# Shaping a nanobody against a bacterial Hsp90 activator homologue

An aspartate marks this site, lying in a loop with a second aspartate, a proline and an arginine close by. The target is a bacterial Activator of Hsp90 ATPase homologue 1/2-like C-terminal domain-containing protein, and the binder is a nanobody. Every structure here is predicted, and every binding verdict is computed from those structures rather than measured.

Target sequence: MPTTNVERFVGAPRANVFRALLDARSVRTWMVPDGMSSRVLEFDPRVGGRFRISLTYDRPTEAGKTTAHTDTFHGVFARLVPDREVVQTVEFETEDPDLRGEMTVTYTLVDAPGGTTVTARHENLPPGLSPRDNETGFRMALAKLARLNERAAED

Starting nanobody: DVQLVESGGGLVQAGGSLGLSCAASGTILSSYPVGWYRQAPGKQREMVATSYITGRIEYADSAKGRFTISRDNAKNTVYLQMNSLKPEDTAVYYCNYKTYGMFMPDEHYWGQGTQVTVSS

This is the structural model for those sequences.
Amino acid sequence: MPTTNVERFVGAPRANVFRALLDARSVRTWMVPDGMSSRVLEFDPRVGGRFRISLTYDRPTEAGKTTAHTDTFHGVFARLVPDREVVQTVEFETEDPDLRGEMTVTYTLVDAPGGTTVTARHENLPPGLSPRDNETGFRMALAKLARLNERAAED
Amino acid sequence: DVQLVESGGGLVQAGGSLGLSCAASGTILSSYPVGWYRQAPGKQREMVATSYITGRIEYADSAKGRFTISRDNAKNTVYLQMNSLKPEDTAVYYCNYKTYGMFMPDEHYWGQGTQVTVSS
């Protein structure tokens, strides 16, 4: 079962980064690739709470994982350690048997000079998902997380 | 730079066979879904065959039983064997690969194409 790890420095305190991981408006902003739009359909950020997010391509495509135009996924918040860790289960809503199955994403927050190092560990990747593309996607998302928190600090 | 180069097209009589190949450079095809698409004059590009990372294969209805997709990972190459060709198979044939990540847009990347012409 492939595992990917991606790390990003964020110029903001752990508490701010932790809040952005658990705030639906923030998630709608950072957890979306360029060229797509996000809808946060369910988001109950407590242990055992559910989430469901739908990413829609801005232009028509035949490449979506849920429909030709969307990637929808859901899961639960499995563990929350204040200002340190968020663990989520994640599952694509898909008819593609190569993308089925429960994954785990762990965000770990560690103090660093001038901010926070965020590590996203993604485990149990389905066999049809490219680990290389998955790392690229997480790097892009964490870069947006960093900008969101760093812009908020300037305001 | 990523390049996908198709070859093997040409003119063939109805009922005949052609083997297409697509050699890739700048990427590793075994890491992606790869496929063959075709576009006839005045028509939209359509999927012909897709080989997924897991080894699962999908064919268009028009190709089932006549066409076979295969890979040679050592040569970073994907093939399409086309048998029992019909005039309706006349088209430019493209190979492609598709990105497939969670927070990355899934996009197709295309070769230049190779012409297949099936005479009646």

Numbering runs sequentially along each chain, without an antibody scheme. That aspartate is target D98, and the binder's CDR2 lies against its loop. CDR3 reaches further, placing M102 among target F73, V90, F92 and H122. Each candidate makes replacements in the template, the best design so far, and is compared with it.

## The rim and the acidic loop

The predicted bottom line on Y32I+T99D: binding is essentially unaffected. Binder Y32 only grazes the target, and isoleucine makes no lasting contact. Binder position 99 still rests against target D133, now with a like charge beside it. CDR2 gains packing while CDR3 loses hydrogen bonds, which may balance out. The template stays.

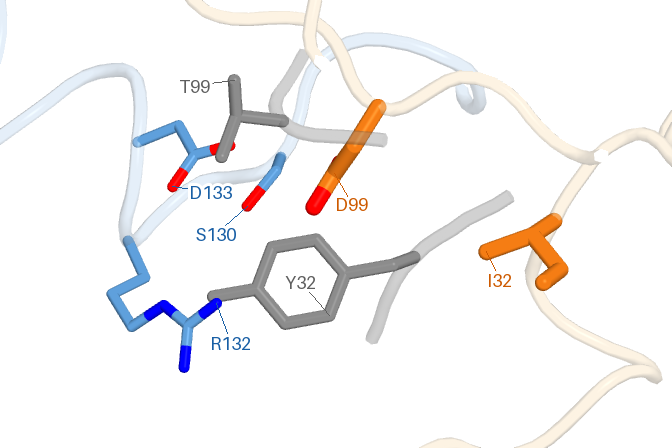
Y32I+T99D near target S130, R132 and D133, with old side chains gray, new ones orange and target residues blue. Only one of the repeated predictions is pictured each time, with dashes for its possible hydrogen bonds; a bond that most other predictions lack is treated as absent in the text.

Modelled binding after R56S+F103Q+P105S+D106A remains comparable. The binder gives up salt bridges from R56 to target D96 and D98 and from D106 to target K65. Glutamine at 103 leaves the hydrophobic patch around target M31 and F138 for target P33. The pose shifts, and fresh CDR2 packing perhaps compensates. None of these replacements is kept.

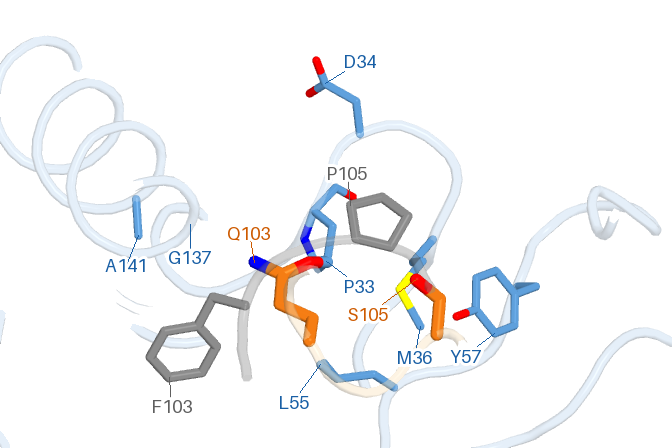
F103Q+P105S with target P33, M36, Y57 and G137.

With R56E, the binder is predicted to bind the target far more tightly. This CDR2 residue trades its salt bridges with target D96 and D98 for one with target R100, while still packing on target P97. Binder Y52 and I53 also settle onto the loop, but they do so in both earlier candidates without a net gain, so the new charge pair is the likelier cause. An acidic loop can still offer a useful basic partner. This becomes the template.

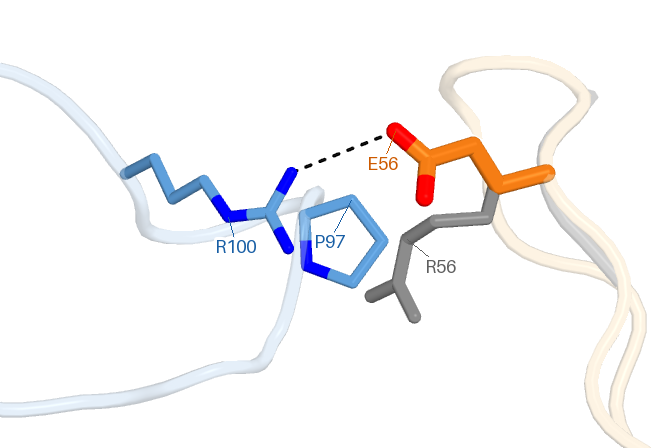
R56E beside target P97 and R100, with the old binder laid onto the new pose.

For P33R+Y52D, the computed bottom line is much poorer binding, and no reliable pose emerges. In the template, binder P33 hardly reaches target D98, while Y52 lies across target D96, P97 and D98. Swapping that ring for a carboxylate plausibly costs packing and adds repulsion, though the arginine may contribute. Both are discarded.

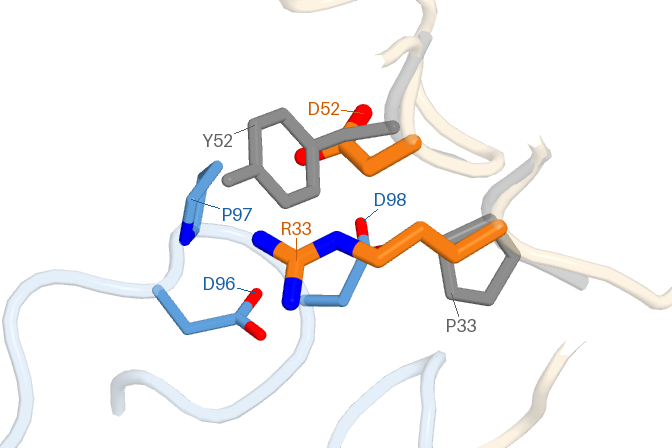
P33R+Y52D laid onto the earlier pose, near target D96, P97 and D98.

## The CDR3 tip and its supports

Predicted binding after G101Y+F103L improves. Tyrosine keeps the backbone hydrogen bond from binder position 101 to target K65 and adds packing on target D133 and N134. Leucine holds target M31, G137 and F138, losing A141. The backbones of binder Y100 and M102 gain hydrogen bonds to target N134, suggesting a better seated loop. The credit cannot be divided, and both replacements enter the template.

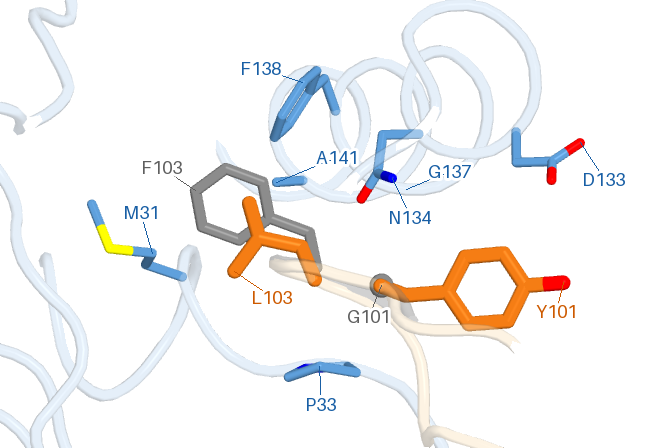
G101Y+F103L among target M31, D133, N134, G137 and F138.

With Y100R+M104F, the binder appears in the model to bind less tightly. Arginine forms salt bridges with target D96 and D98, and phenylalanine keeps target T136 while exchanging G137 for M140. However, binder positions 100 and 102 lose their backbone hydrogen bonds to target N134. Attractive side-chain contacts may not repay a disturbed backbone. The template is unchanged.

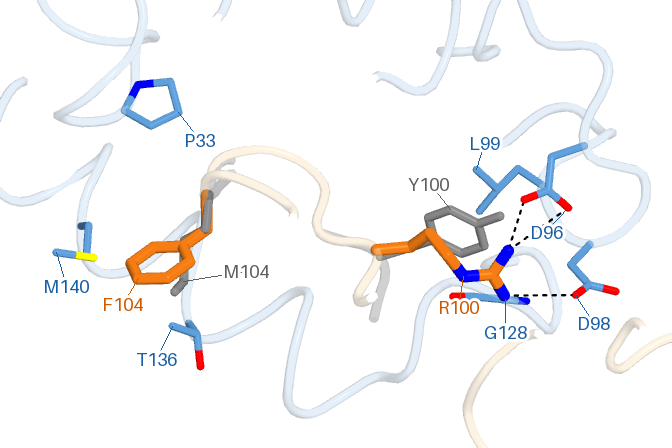
Y100R+M104F with target D96, D98, T136 and M140.

The bottom line on Y52F is that predicted binding is about the same. Phenylalanine covers target D96, P97 and D98 just as tyrosine does, so the ring seems to matter more than its hydroxyl. The template keeps tyrosine.

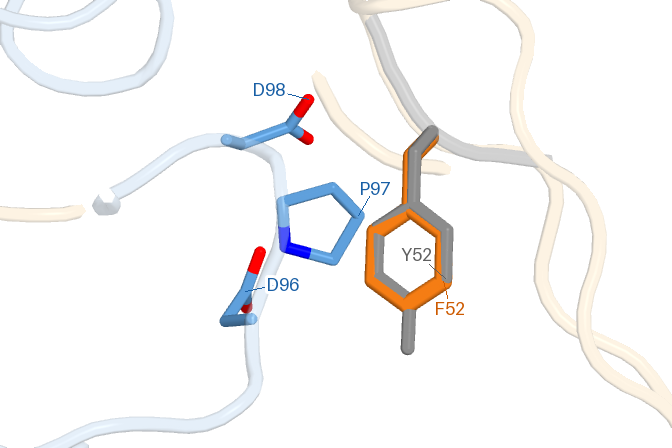
Y52F against target D96, P97 and D98.

Computed binding after P33V+T54N+P105G+D106N deteriorates sharply, leaving no trustworthy pose. In the template, binder T54 packs on target P97, P105 packs on target M36 and Y57, and D106 engages target Y57 and K65. Removing two prolines could also loosen the binder's loops. No single cause can be identified, and the candidate is dropped.

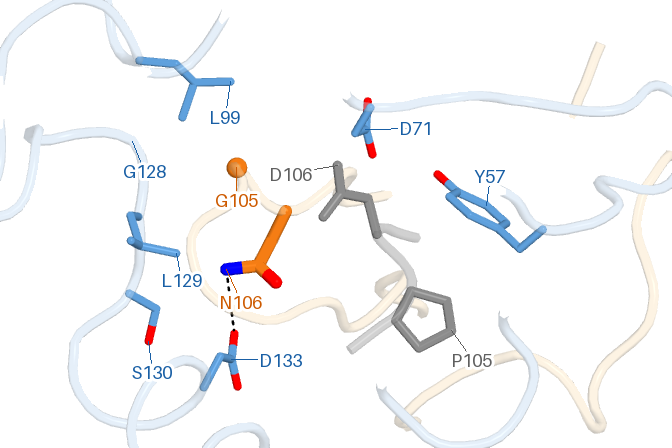
P105G+D106N, with target residues including Y57, D71 and D133.

With M104F alone, the binder is expected to bind less tightly. The ring again reaches target M140 in place of G137, and the backbone hydrogen bonds from binder Y100 and M102 to target N134 again disappear. Phenylalanine is thus enough to produce that loss, apparently because it fits poorly in this version of the loop. Methionine stays.

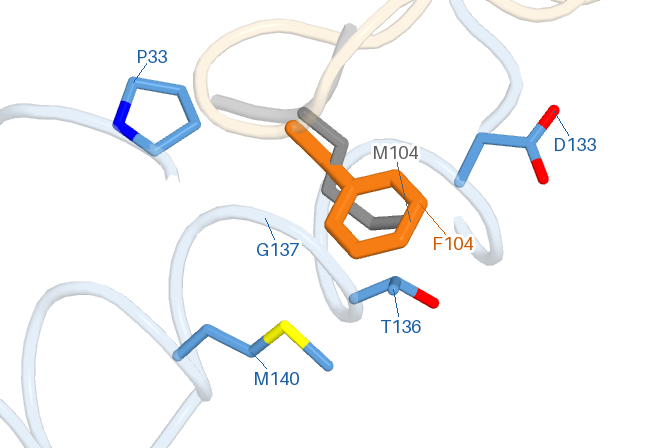
M104F near target T136, G137 and M140.

## Polar contacts around the pocket

On D106Q, the model's bottom line is much poorer binding. The binder's aspartate forms a salt bridge with target K65 and hydrogen bonds with target Y57, whereas glutamine merely brushes Y57. Backbone bonds from the CDR3 tip to target K65 and N134 vanish too. Alanine here was tolerated in an earlier combination, so the longer side chain may matter as well as the lost charge. Glutamine is rejected.

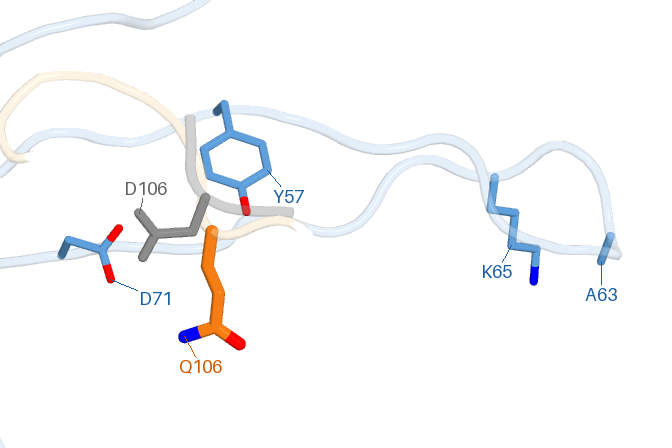
D106Q beside target Y57, K65 and D71.

Predicted binding after P33I+Y52F+I53L+Y100E deteriorates greatly, and the complex cannot be placed with confidence. Y52F is neutral alone, which points toward the others. Binder I53 normally packs on target D98 and P127, and Y100 hydrogen bonds to target D96. A glutamate near that aspartate is a reasonable suspect, but is not tested alone. The template stands.

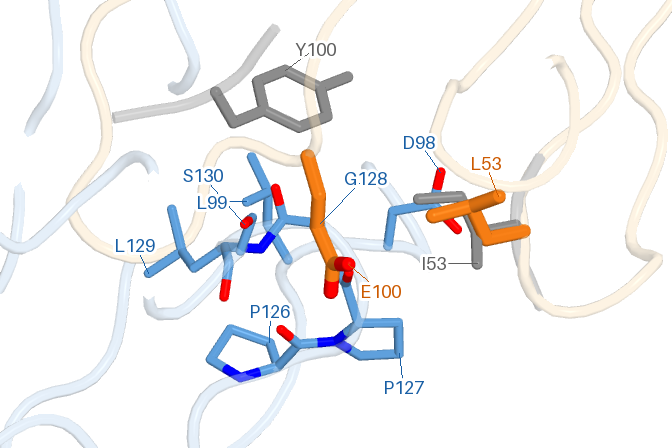
I53L+Y100E laid onto the earlier pose, near target D98, L99, P127 and G128.

With Y101Q+E107W, the binder's modelled hold on the target weakens. Glutamine retains the backbone bond to target K65 and packing on target D133, but lets go of N134. The neighbouring backbone bonds to N134 also break. Neither residue at binder position 107 makes steady contact, so any effect there is probably indirect. Neither replacement is adopted.

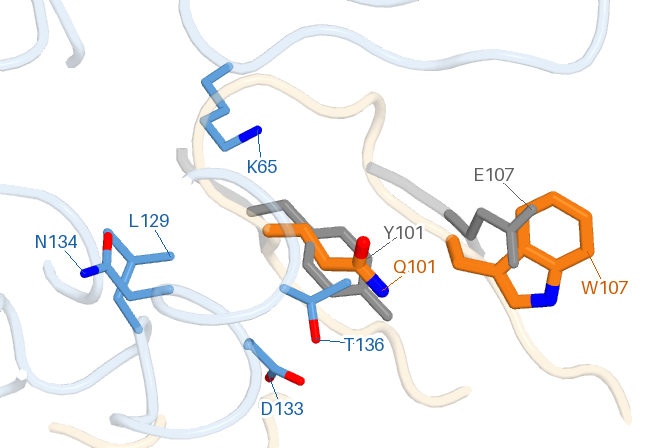
Y101Q+E107W with target K65, D133 and N134.

For I53N+Y101W, the predicted bottom line is far poorer binding, with no dependable pose. Asparagine removes a hydrophobic side chain from beside target P127, and tryptophan adds bulk by target D133 and N134. Either could upset the fit, and both are set aside.

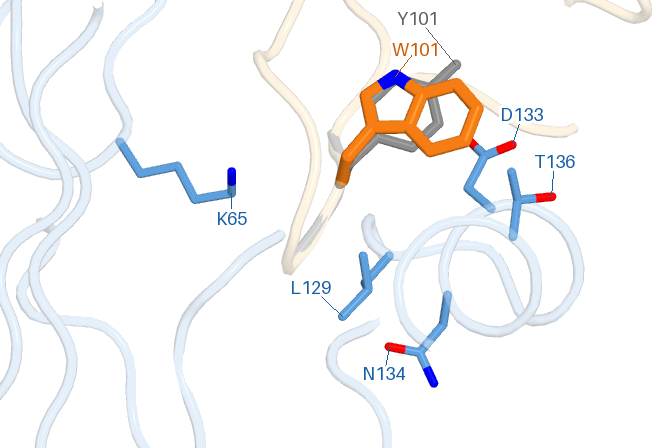
Y101W near target K65, D133 and N134.

## Both binding loops and their flanks

Expected binding after Y52D+T54Q+K98L+D106I falls steeply, and the model finds no convincing arrangement. Binder K98 scarcely meets target E62 and A63, but the other positions make real contacts. The candidate again puts a carboxylate by the acidic loop, alters T54 beside target P97, and removes the charge partner of target K65. Their shares are unknown, and the template remains.

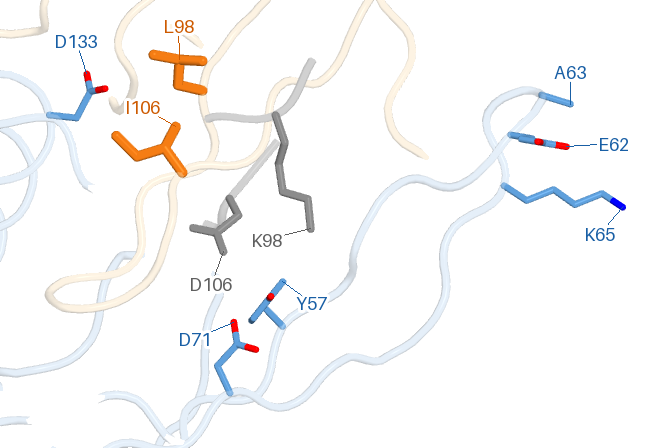
K98L+D106I with target Y57, E62, A63 and K65.

With I57L+Y100R+Y101G+M104F, the binder is predicted to bind more tightly. Binder R100 forms salt bridges with target D96 and D98, and its backbone now bonds to target S130 and D133. F104 packs on target D133, T136 and G137 and gains a backbone bond to K65. Binder position 57, in CDR2, makes no steady contact before or after.

Y100R+M104F scores worse with tyrosine at 101, so the context has changed its effect. Glycine plausibly gives the loop room to seat both large residues, although I57L cannot be excluded. All four replacements pass into the template.

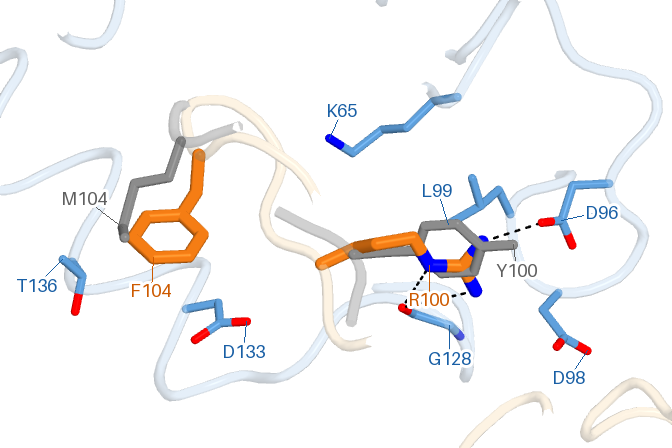
Y100R+M104F among target K65, D96, D98, D133 and T136.

The computed bottom line on T54D: much poorer binding, without a credible pose. The binder's threonine packs on target P97 while its backbone bonds to target D98. Aspartate would bring negative charge right up to that carboxylate, a likely source of repulsion. Glutamate suits position 56, where it can reach target R100, but that preference does not extend across CDR2. Threonine stays.

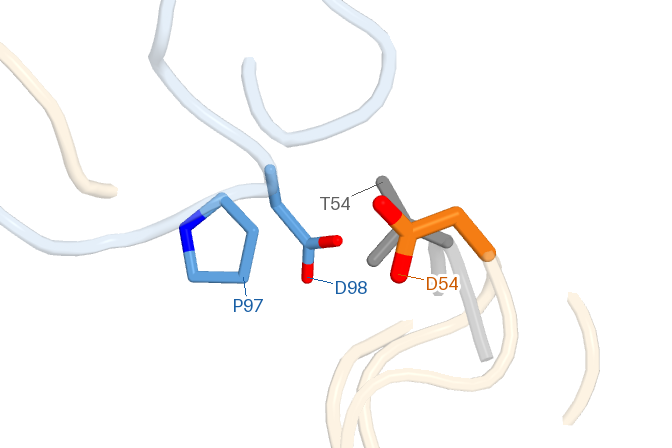
T54D laid onto the earlier pose, beside target P97 and D98.

Predicted binding after D106A+E107R improves. Alanine loses the salt bridge to target K65 but, unlike glutamine, keeps the backbone bond to target Y57. Negative charge disappears from beside target D71 (at binder 106) and target D133 (at binder 107). Binder R100 now pairs with target D71 instead of the acidic loop. Since R107 makes no steady contact, relief of repulsion is a plausible explanation, though the two replacements are not separated. Both are kept.

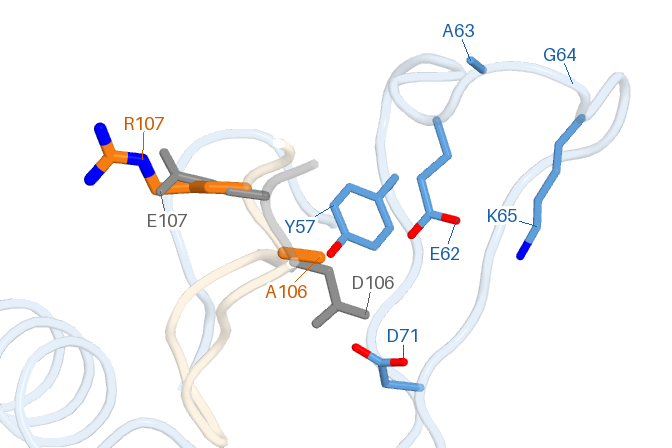
D106A+E107R near target Y57, E62, K65 and D71.

## What the target asks of a binder

That last template is the best design overall, with a confidently modelled interface and far better predicted binding than the start. It carries R56E+I57L+Y100R+F103L+M104F+D106A+E107R.

Final nanobody: DVQLVESGGGLVQAGGSLGLSCAASGTILSSYPVGWYRQAPGKQREMVATSYITGELEYADSAKGRFTISRDNAKNTVYLQMNSLKPEDTAVYYCNYKTRGMLFPARHYWGQGTQVTVSS

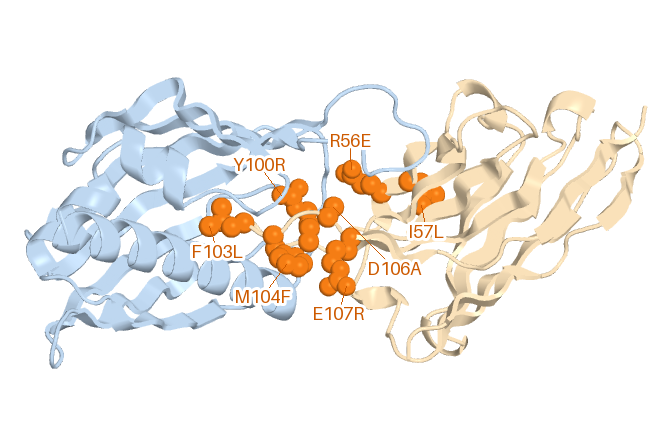
The final complex, with the target pale blue, the binder pale orange and side chains that differ from the start as orange spheres.

In CDR2, the predictions favor an aromatic ring at 52, with I53 and T54 retained against the target's D96–D98 loop. Glutamate at 56, facing target R100, gives the clearest gain from a single replacement.

In CDR3, they favor methionine at 102 in the pocket of target F73, V90, F92 and H122, although no alternative is tried. Leucine at 103 suits target M31 and F138, and proline at 105 rests on target P33 and Y57. Arginine at 100 and phenylalanine at 104 do well in designs with glycine at 101. Alanine at 106 with arginine at 107 is preferred to the original acidic pair.

The predictions argue against aspartate at 54, glutamine at 106, and phenylalanine at 104 alongside tyrosine at 101. Acids at 52 or 100 and replacements of binder I53 also look risky, though they appear only in combinations. Favored designs keep the CDR3 backbone hydrogen bonded to the target around D133 and N134, so a new side-chain contact should be weighed against the backbone bonds it may displace.